# Mutating a nanobody against a Telluria DNA-binding protein

The target was a DNA-binding protein from the Telluria group, or possibly one domain of it: MNANTDSNTITTLAKLVDCFDEEGFAKLAGVKLSTLDAWRKRGKGPEYVLLGCNYLYPIAGVQRHLSGLVRARSSSGPKRVLL

The starting binder was a 118-residue nanobody: QVQLQESGGGLVQAGGSLRLSCAASGTISNIELMGWYRQAPGKERELVAGIFSNGVAVYADSVKSRFTISRDNAKNTVYLQMNSLKPEDTAVYYCAALRRGYSWTMYWGQGTQVTVSS

The site was mostly helical. The target's Phe20, Leu28, Ile59 and Leu66 offered hydrophobic surface, alongside polar and charged residues such as Thr11, Lys15, Asp21, Lys27 and Gln63. Residues are numbered sequentially along each chain, with no antibody numbering scheme.

All three of the nanobody's binding loops, the CDRs, touched the target at the start: CDR1 through Glu32 and Leu33, CDR2 through Phe52, Asn54, Val56 and Val58, and CDR3 through Leu98, Arg100, Trp104 and Met106. A script chose mutations in the nanobody and applied them to the best design so far, called the parent. The structures and binding effects were all predicted by a model, and experiments might show something different.

Design 1 changed Leu33 to Met in CDR1 and Asn54 to His in CDR2. Its predicted binding fell far short of the parent's. Met33 rested against the target's Leu28 as leucine had, but His54 lost asparagine's hydrogen bond to the target's Gln63 and found no steady replacement. The nanobody shifted, and although its Glu32 gained a salt bridge to the target's Lys15, its Trp104 and Met106 lost contacts with the target's Lys27. The lost hydrogen bond may have mattered, but the two mutations could not be judged separately.

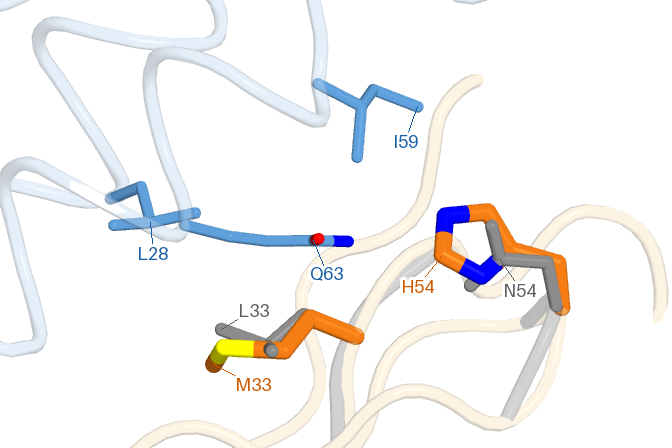
Leu33 to Met and Asn54 to His, with old side chains in gray, new ones in orange, and the target's Leu28, Ile59 and Gln63 in blue. Only one of the repeated predictions is pictured each time, with dashes for its possible hydrogen bonds; the text counts only contacts that most of the models share.

Design 2 changed Glu32 to Val in CDR1. Scoring suggested much poorer binding. Glutamate had lain against the target's Phe20 and Ile59, and with valine the model could not place the nanobody reliably. A hydrophobic residue might seem a natural match for those neighbors, but valine is shorter and branches close to the backbone, so it may have lacked the reach.

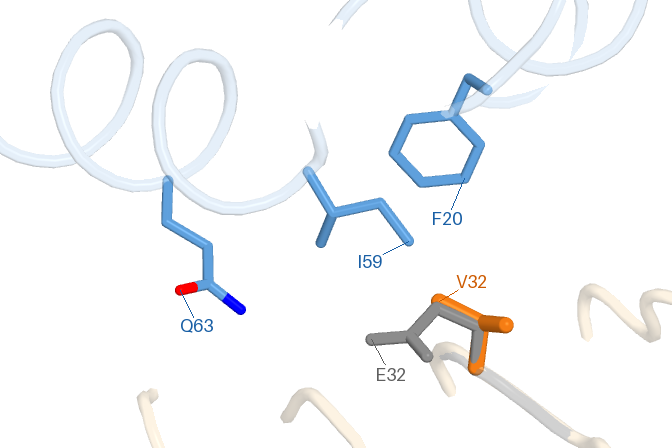
Glu32 to Val, with the target's Phe20, Ile59 and Gln63.

Design 3 changed Val58 to Ala in CDR2. The computed result was weaker binding. Alanine still touched the target's Leu66, as valine had, and the nanobody's Phe52 now reached that leucine too. The smaller side chain probably buried less hydrophobic surface, a loss the new contact did not appear to repay.

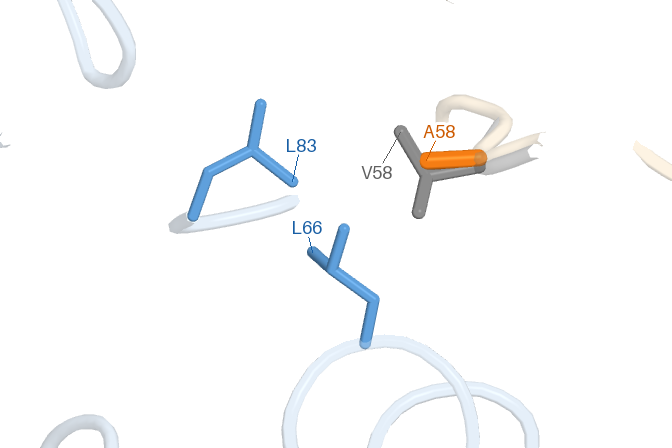
Val58 to Ala, with the target's Leu66 and Leu83.

Design 4 changed Val56 to Leu and Ala57 to Asp, both in CDR2. Modelled binding was worse than the parent's. Leu56 kept valine's contact with the target's Gln63 and extended to its Ala60. Position 57, which had only grazed the target's Ser67, now made a backbone hydrogen bond to Gln63. However, the nanobody shifted, its Asn54 lost its own bond to Gln63, and its Leu98 left the target's Phe20. The new contacts may have displaced more useful ones.

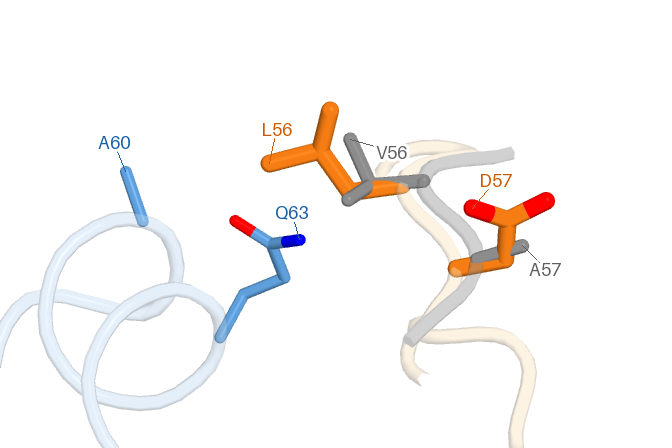
Val56 to Leu and Ala57 to Asp, with the target's Ala60 and Gln63.

Design 5 changed Leu33 to Tyr in CDR1. It was predicted to underperform the parent by a wide margin. Leu33 had made a simple hydrophobic contact with the target's Leu28, and no dependable arrangement of the complex emerged with tyrosine. The rigid ring and polar tip may have been too much for that space.

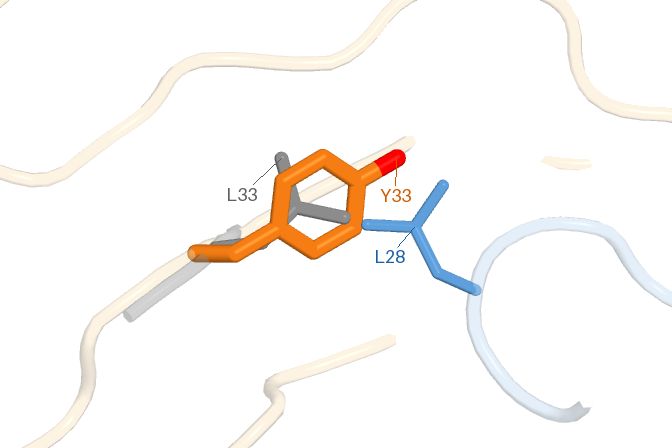
Leu33 to Tyr, with the target's Leu28.

Design 6 changed Glu32 to Tyr in CDR1 and Met106 to Trp in CDR3. Scoring pointed to far poorer binding. Tyr32 kept the contacts with the target's Phe20 and Ile59 and added a hydrogen bond to its Cys19 backbone. Where methionine had touched the target's Lys27, Trp106 also bonded to that residue's backbone and reached neighboring Leu28. But the nanobody moved: its Leu33 and framework Tyr37 lost their hold on Leu28, and its Asn54 no longer bonded to the target's Gln63. The larger rings seem to have made local gains at the expense of the wider interface.

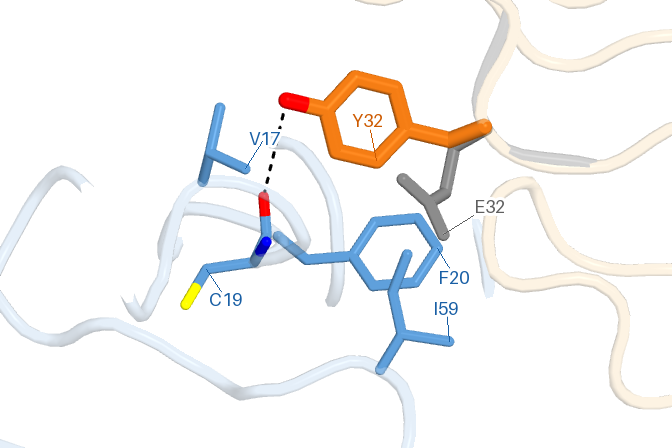
Glu32 to Tyr, with the target's Val17, Cys19, Phe20 and Ile59.

Design 7 changed Leu98 to Tyr in CDR3. The calculation gave much weaker binding. Leucine had nestled against the target's Phe20 and Leu28, whereas the mutant's position on the target was uncertain. As at position 33, a larger and more polar residue probably fitted poorly beside Leu28.

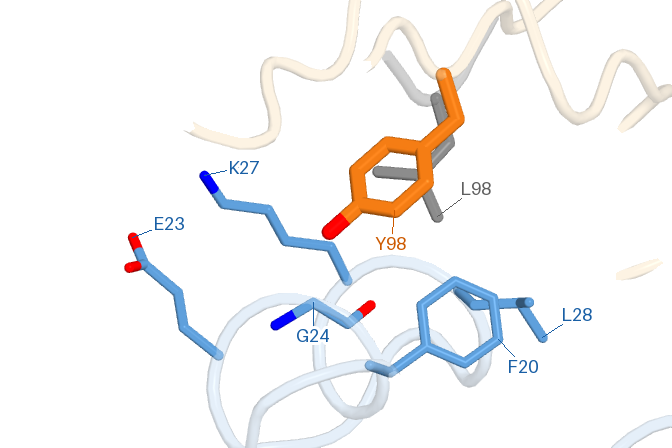
Leu98 to Tyr, with the target's Phe20, Glu23, Gly24, Lys27 and Leu28.

Design 8 changed Tyr59 to Pro in CDR2. Predicted binding was better than the parent's. Direct contacts explained little, since tyrosine had only brushed the target's Val70 and proline only brushed its Leu66. Proline restricts the backbone, which may be why the nanobody settled differently. Its Phe52 and Leu98 gained contacts with the target's Leu66 and Lys27, respectively, and its Arg100 gained a hydrogen bond to the target's Thr11 backbone. In exchange, its Glu32 and Leu98 left the target's Phe20, and Glu32 also left the target's Ile59. This design became the parent.

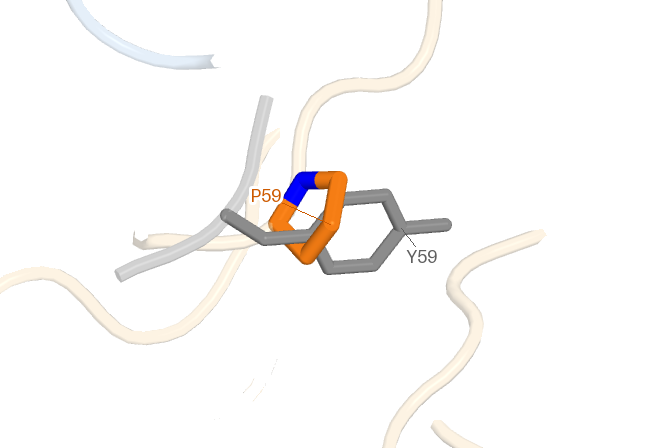
Tyr59 to Pro, with no target residue near enough to be drawn.

Design 9 changed Asn54 to Asp in CDR2 and Tyr102 to His in CDR3. It outperformed the parent in predicted binding. Aspartate, nearly the same shape as asparagine and a good hydrogen bond acceptor, preserved the bond to the target's Gln63. Tyr102 had merely skimmed the target's Asn8 and Thr11, while His102 lay against its Thr9 and bonded to it through the nanobody's backbone. That contact was a plausible source of the gain, though neither mutation was tested alone. Both joined Pro59 in the new parent.

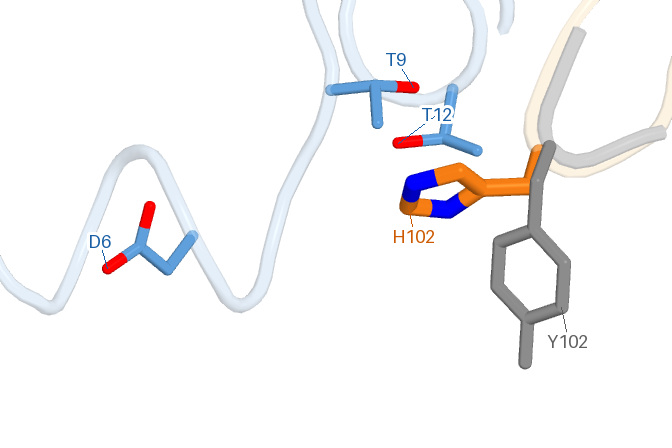
Tyr102 to His, with the target's Asp6, Thr9 and Thr12.

Design 10 changed Phe52 to Asn in CDR2 and Arg100 to Phe in CDR3. Scoring indicated much poorer binding. Phe52 had spanned the target's Phe20, Leu28, Ile59, Gln63 and Leu66, and Arg100 had bonded to the target's backbone at Thr11 and Cys19. The mutant docked in a different way, with Asn52 against the target's Leu16 and Phe100 lacking a steady partner. Losing either the hydrophobic anchor or the hydrogen bonds could have been responsible.

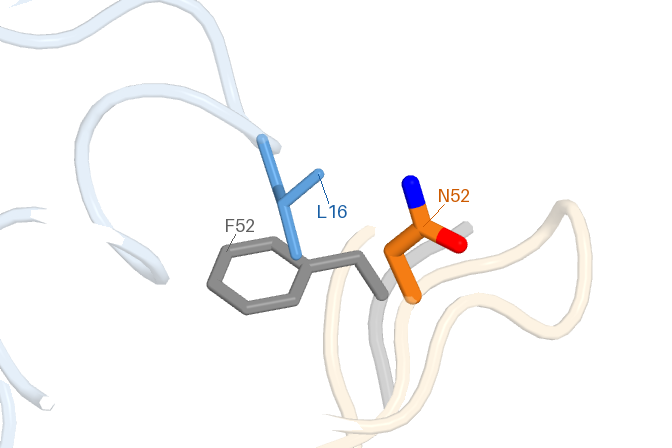
Phe52 to Asn, with the target's Leu16.

Design 11 changed Asp54 to Thr in CDR2 and Trp104 to Arg in CDR3. Computed binding was far weaker, and the model found no convincing placement. Asp54 had bonded to the target's Gln63, while Trp104 had covered the target's Thr11, Phe20, Glu23, Gly24 and Lys27 and bonded to its Asp21. Arginine might have complemented the acidic residues, but it probably could not replace tryptophan's broad ring. The threonine may also have contributed.

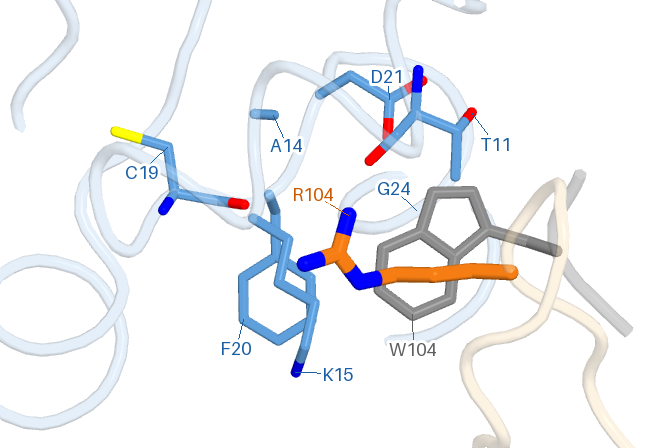
Trp104 to Arg, with target residues including Thr11, Phe20, Asp21 and Gly24.

Design 12 changed Arg100 to Gly in CDR3. Binding was expected to be far worse than the parent's. Arginine had sat close to the target's Lys15, so removing it relieved a pairing of like charges, and glycine's backbone even bonded to that lysine. But the hydrogen bonds to the target's Thr11 and Cys19 disappeared, as did a salt bridge that the parent's Glu32 made with Lys15. Arginine's interactions apparently outweighed any repulsion, and glycine may also have loosened the loop.

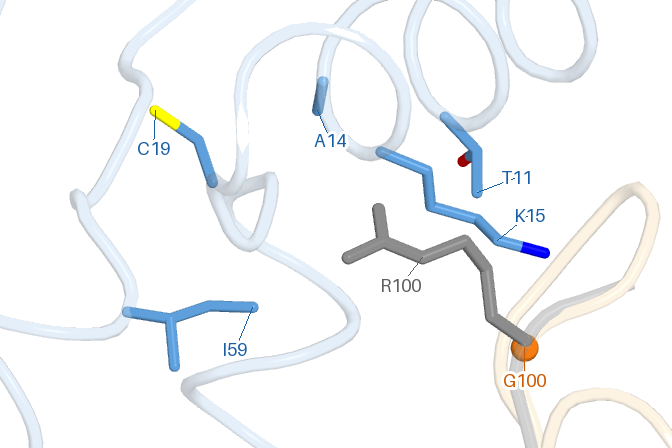
Arg100 to Gly, with target residues including Thr11, Lys15 and Cys19.

Design 13 changed Leu98 to Arg in CDR3. Its modelled binding trailed far behind the parent's. Leucine had leaned on the target's Lys27 and Leu28, and arginine gave no trustworthy structure for the complex. A long, positively charged side chain was probably unwelcome beside a lysine and a leucine.

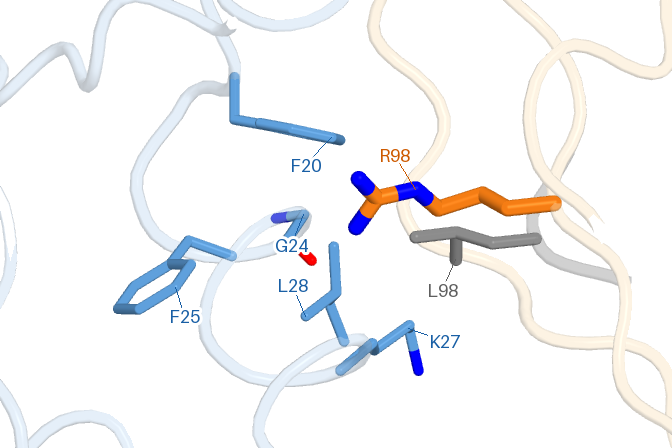
Leu98 to Arg, with target residues including Phe20, Lys27 and Leu28.

Design 14 changed Phe52 to Tyr in CDR2. Scoring suggested a large loss of binding. The mutation added only a hydroxyl, yet the model could no longer dock the nanobody with confidence. Phe52 had sat among the target's Phe20, Leu28, Ile59 and Leu66, a hydrophobic patch that likely had little room for an extra atom or tolerance for a buried polar group.

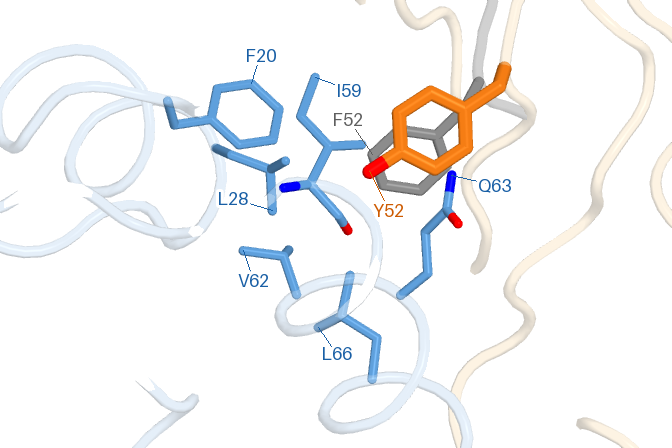
Phe52 to Tyr, with the target's Phe20, Leu28, Ile59, Val62, Gln63 and Leu66.

Design 15 changed Gly101 to Glu and Ser103 to Tyr in CDR3. The prediction was much weaker binding. Both original residues had lightly touched the target around Thr11. Glu101 now grazed the target's Asn8, and Tyr103 rested on its Ser7 and Asn8. Meanwhile, the nanobody's Arg100 lost its hydrogen bonds to the target's backbone. Replacing a flexible glycine, adding bulk, or both may have distorted the loop that positioned the arginine.

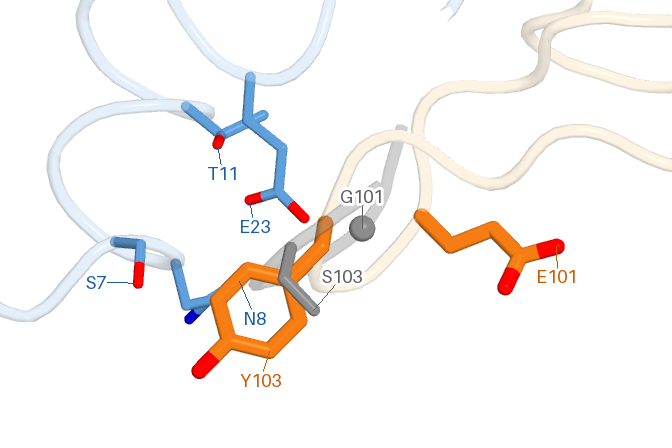
Gly101 to Glu and Ser103 to Tyr, with the target's Ser7, Asn8, Thr11 and Glu23.

Design 16 changed Phe52 to Asn in CDR2 and Leu98 to Tyr in CDR3. Predicted binding was much worse than the parent's, with no reliable binding geometry. Both original residues had pressed against the target's Leu28, and both replacements were more polar. Tyr98 had already fared badly in design 7, and shrinking residue 52 evidently offered no rescue.

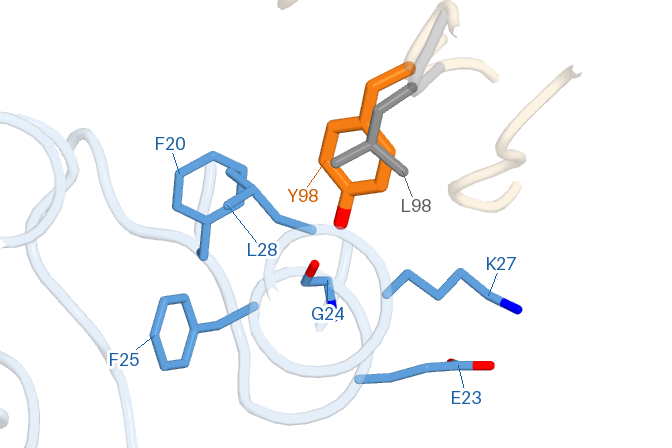
Leu98 to Tyr, with target residues including Phe20, Gly24, Lys27 and Leu28.

Design 17 changed Arg100 to Tyr in CDR3. It was computed to underperform the parent. Tyrosine kept the packing against the target's Thr11 and Lys15 and formed a hydrogen bond to its Thr12, but lacked arginine's bonds to the target's backbone. The nanobody's Leu98 and Trp104 also slipped off the target's Lys27. The retained packing may explain why tyrosine cost less than glycine had.

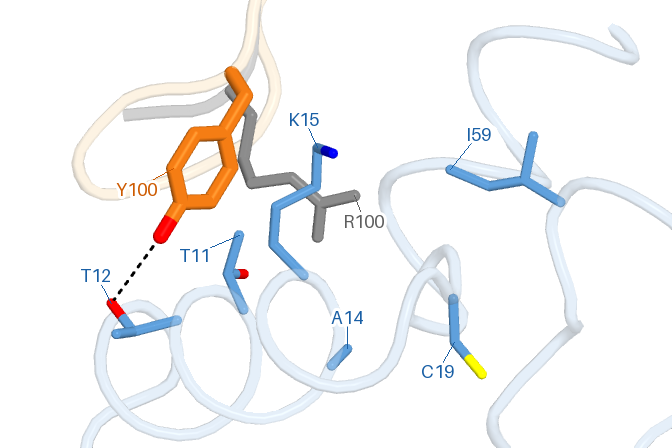
Arg100 to Tyr, with target residues including Thr11, Thr12, Lys15 and Cys19.

The best design overall was design 9, carrying Asn54 to Asp, Tyr59 to Pro and Tyr102 to His. It was predicted to bind better than the starting nanobody, and its interface was modelled with moderate confidence.

Its sequence was: QVQLQESGGGLVQAGGSLRLSCAASGTISNIELMGWYRQAPGKERELVAGIFSDGVAVPADSVKSRFTISRDNAKNTVYLQMNSLKPEDTAVYYCAALRRGHSWTMYWGQGTQVTVSS

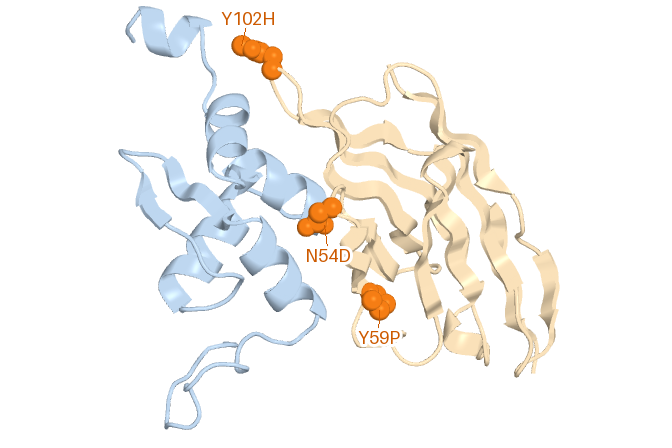
The whole final complex, with the target in pale blue, the nanobody in pale orange and the mutated side chains as orange spheres.

Against this target, the predictions favored a binder with a closely fitted hydrophobic center: Phe52 against the target's Phe20, Leu28, Ile59 and Leu66, leucines at 33 and 98 beside the target's Leu28, and valine rather than alanine at 58. The binder's Trp104 supplied a broad aromatic surface around the target's Phe20 and Asp21, though it was never mutated alone.

Around that center, they favored specific polar contacts. The binder's Arg100 and Tyr37 bonded to the target's backbone, its Glu32 paired with the target's Lys15, and a short acceptor such as Asp54 met the target's Gln63. The predicted gains came with proline at the binder's lightly engaged position 59, and with His102 and Asp54 together.

The predictions argued against larger or more polar residues at binder positions 33, 52 and 98, against shortening Glu32 or replacing Arg100, and against enlarging Gly101 and Ser103 together. Bigger side chains often made new contacts, but those designs tended to lose established ones elsewhere.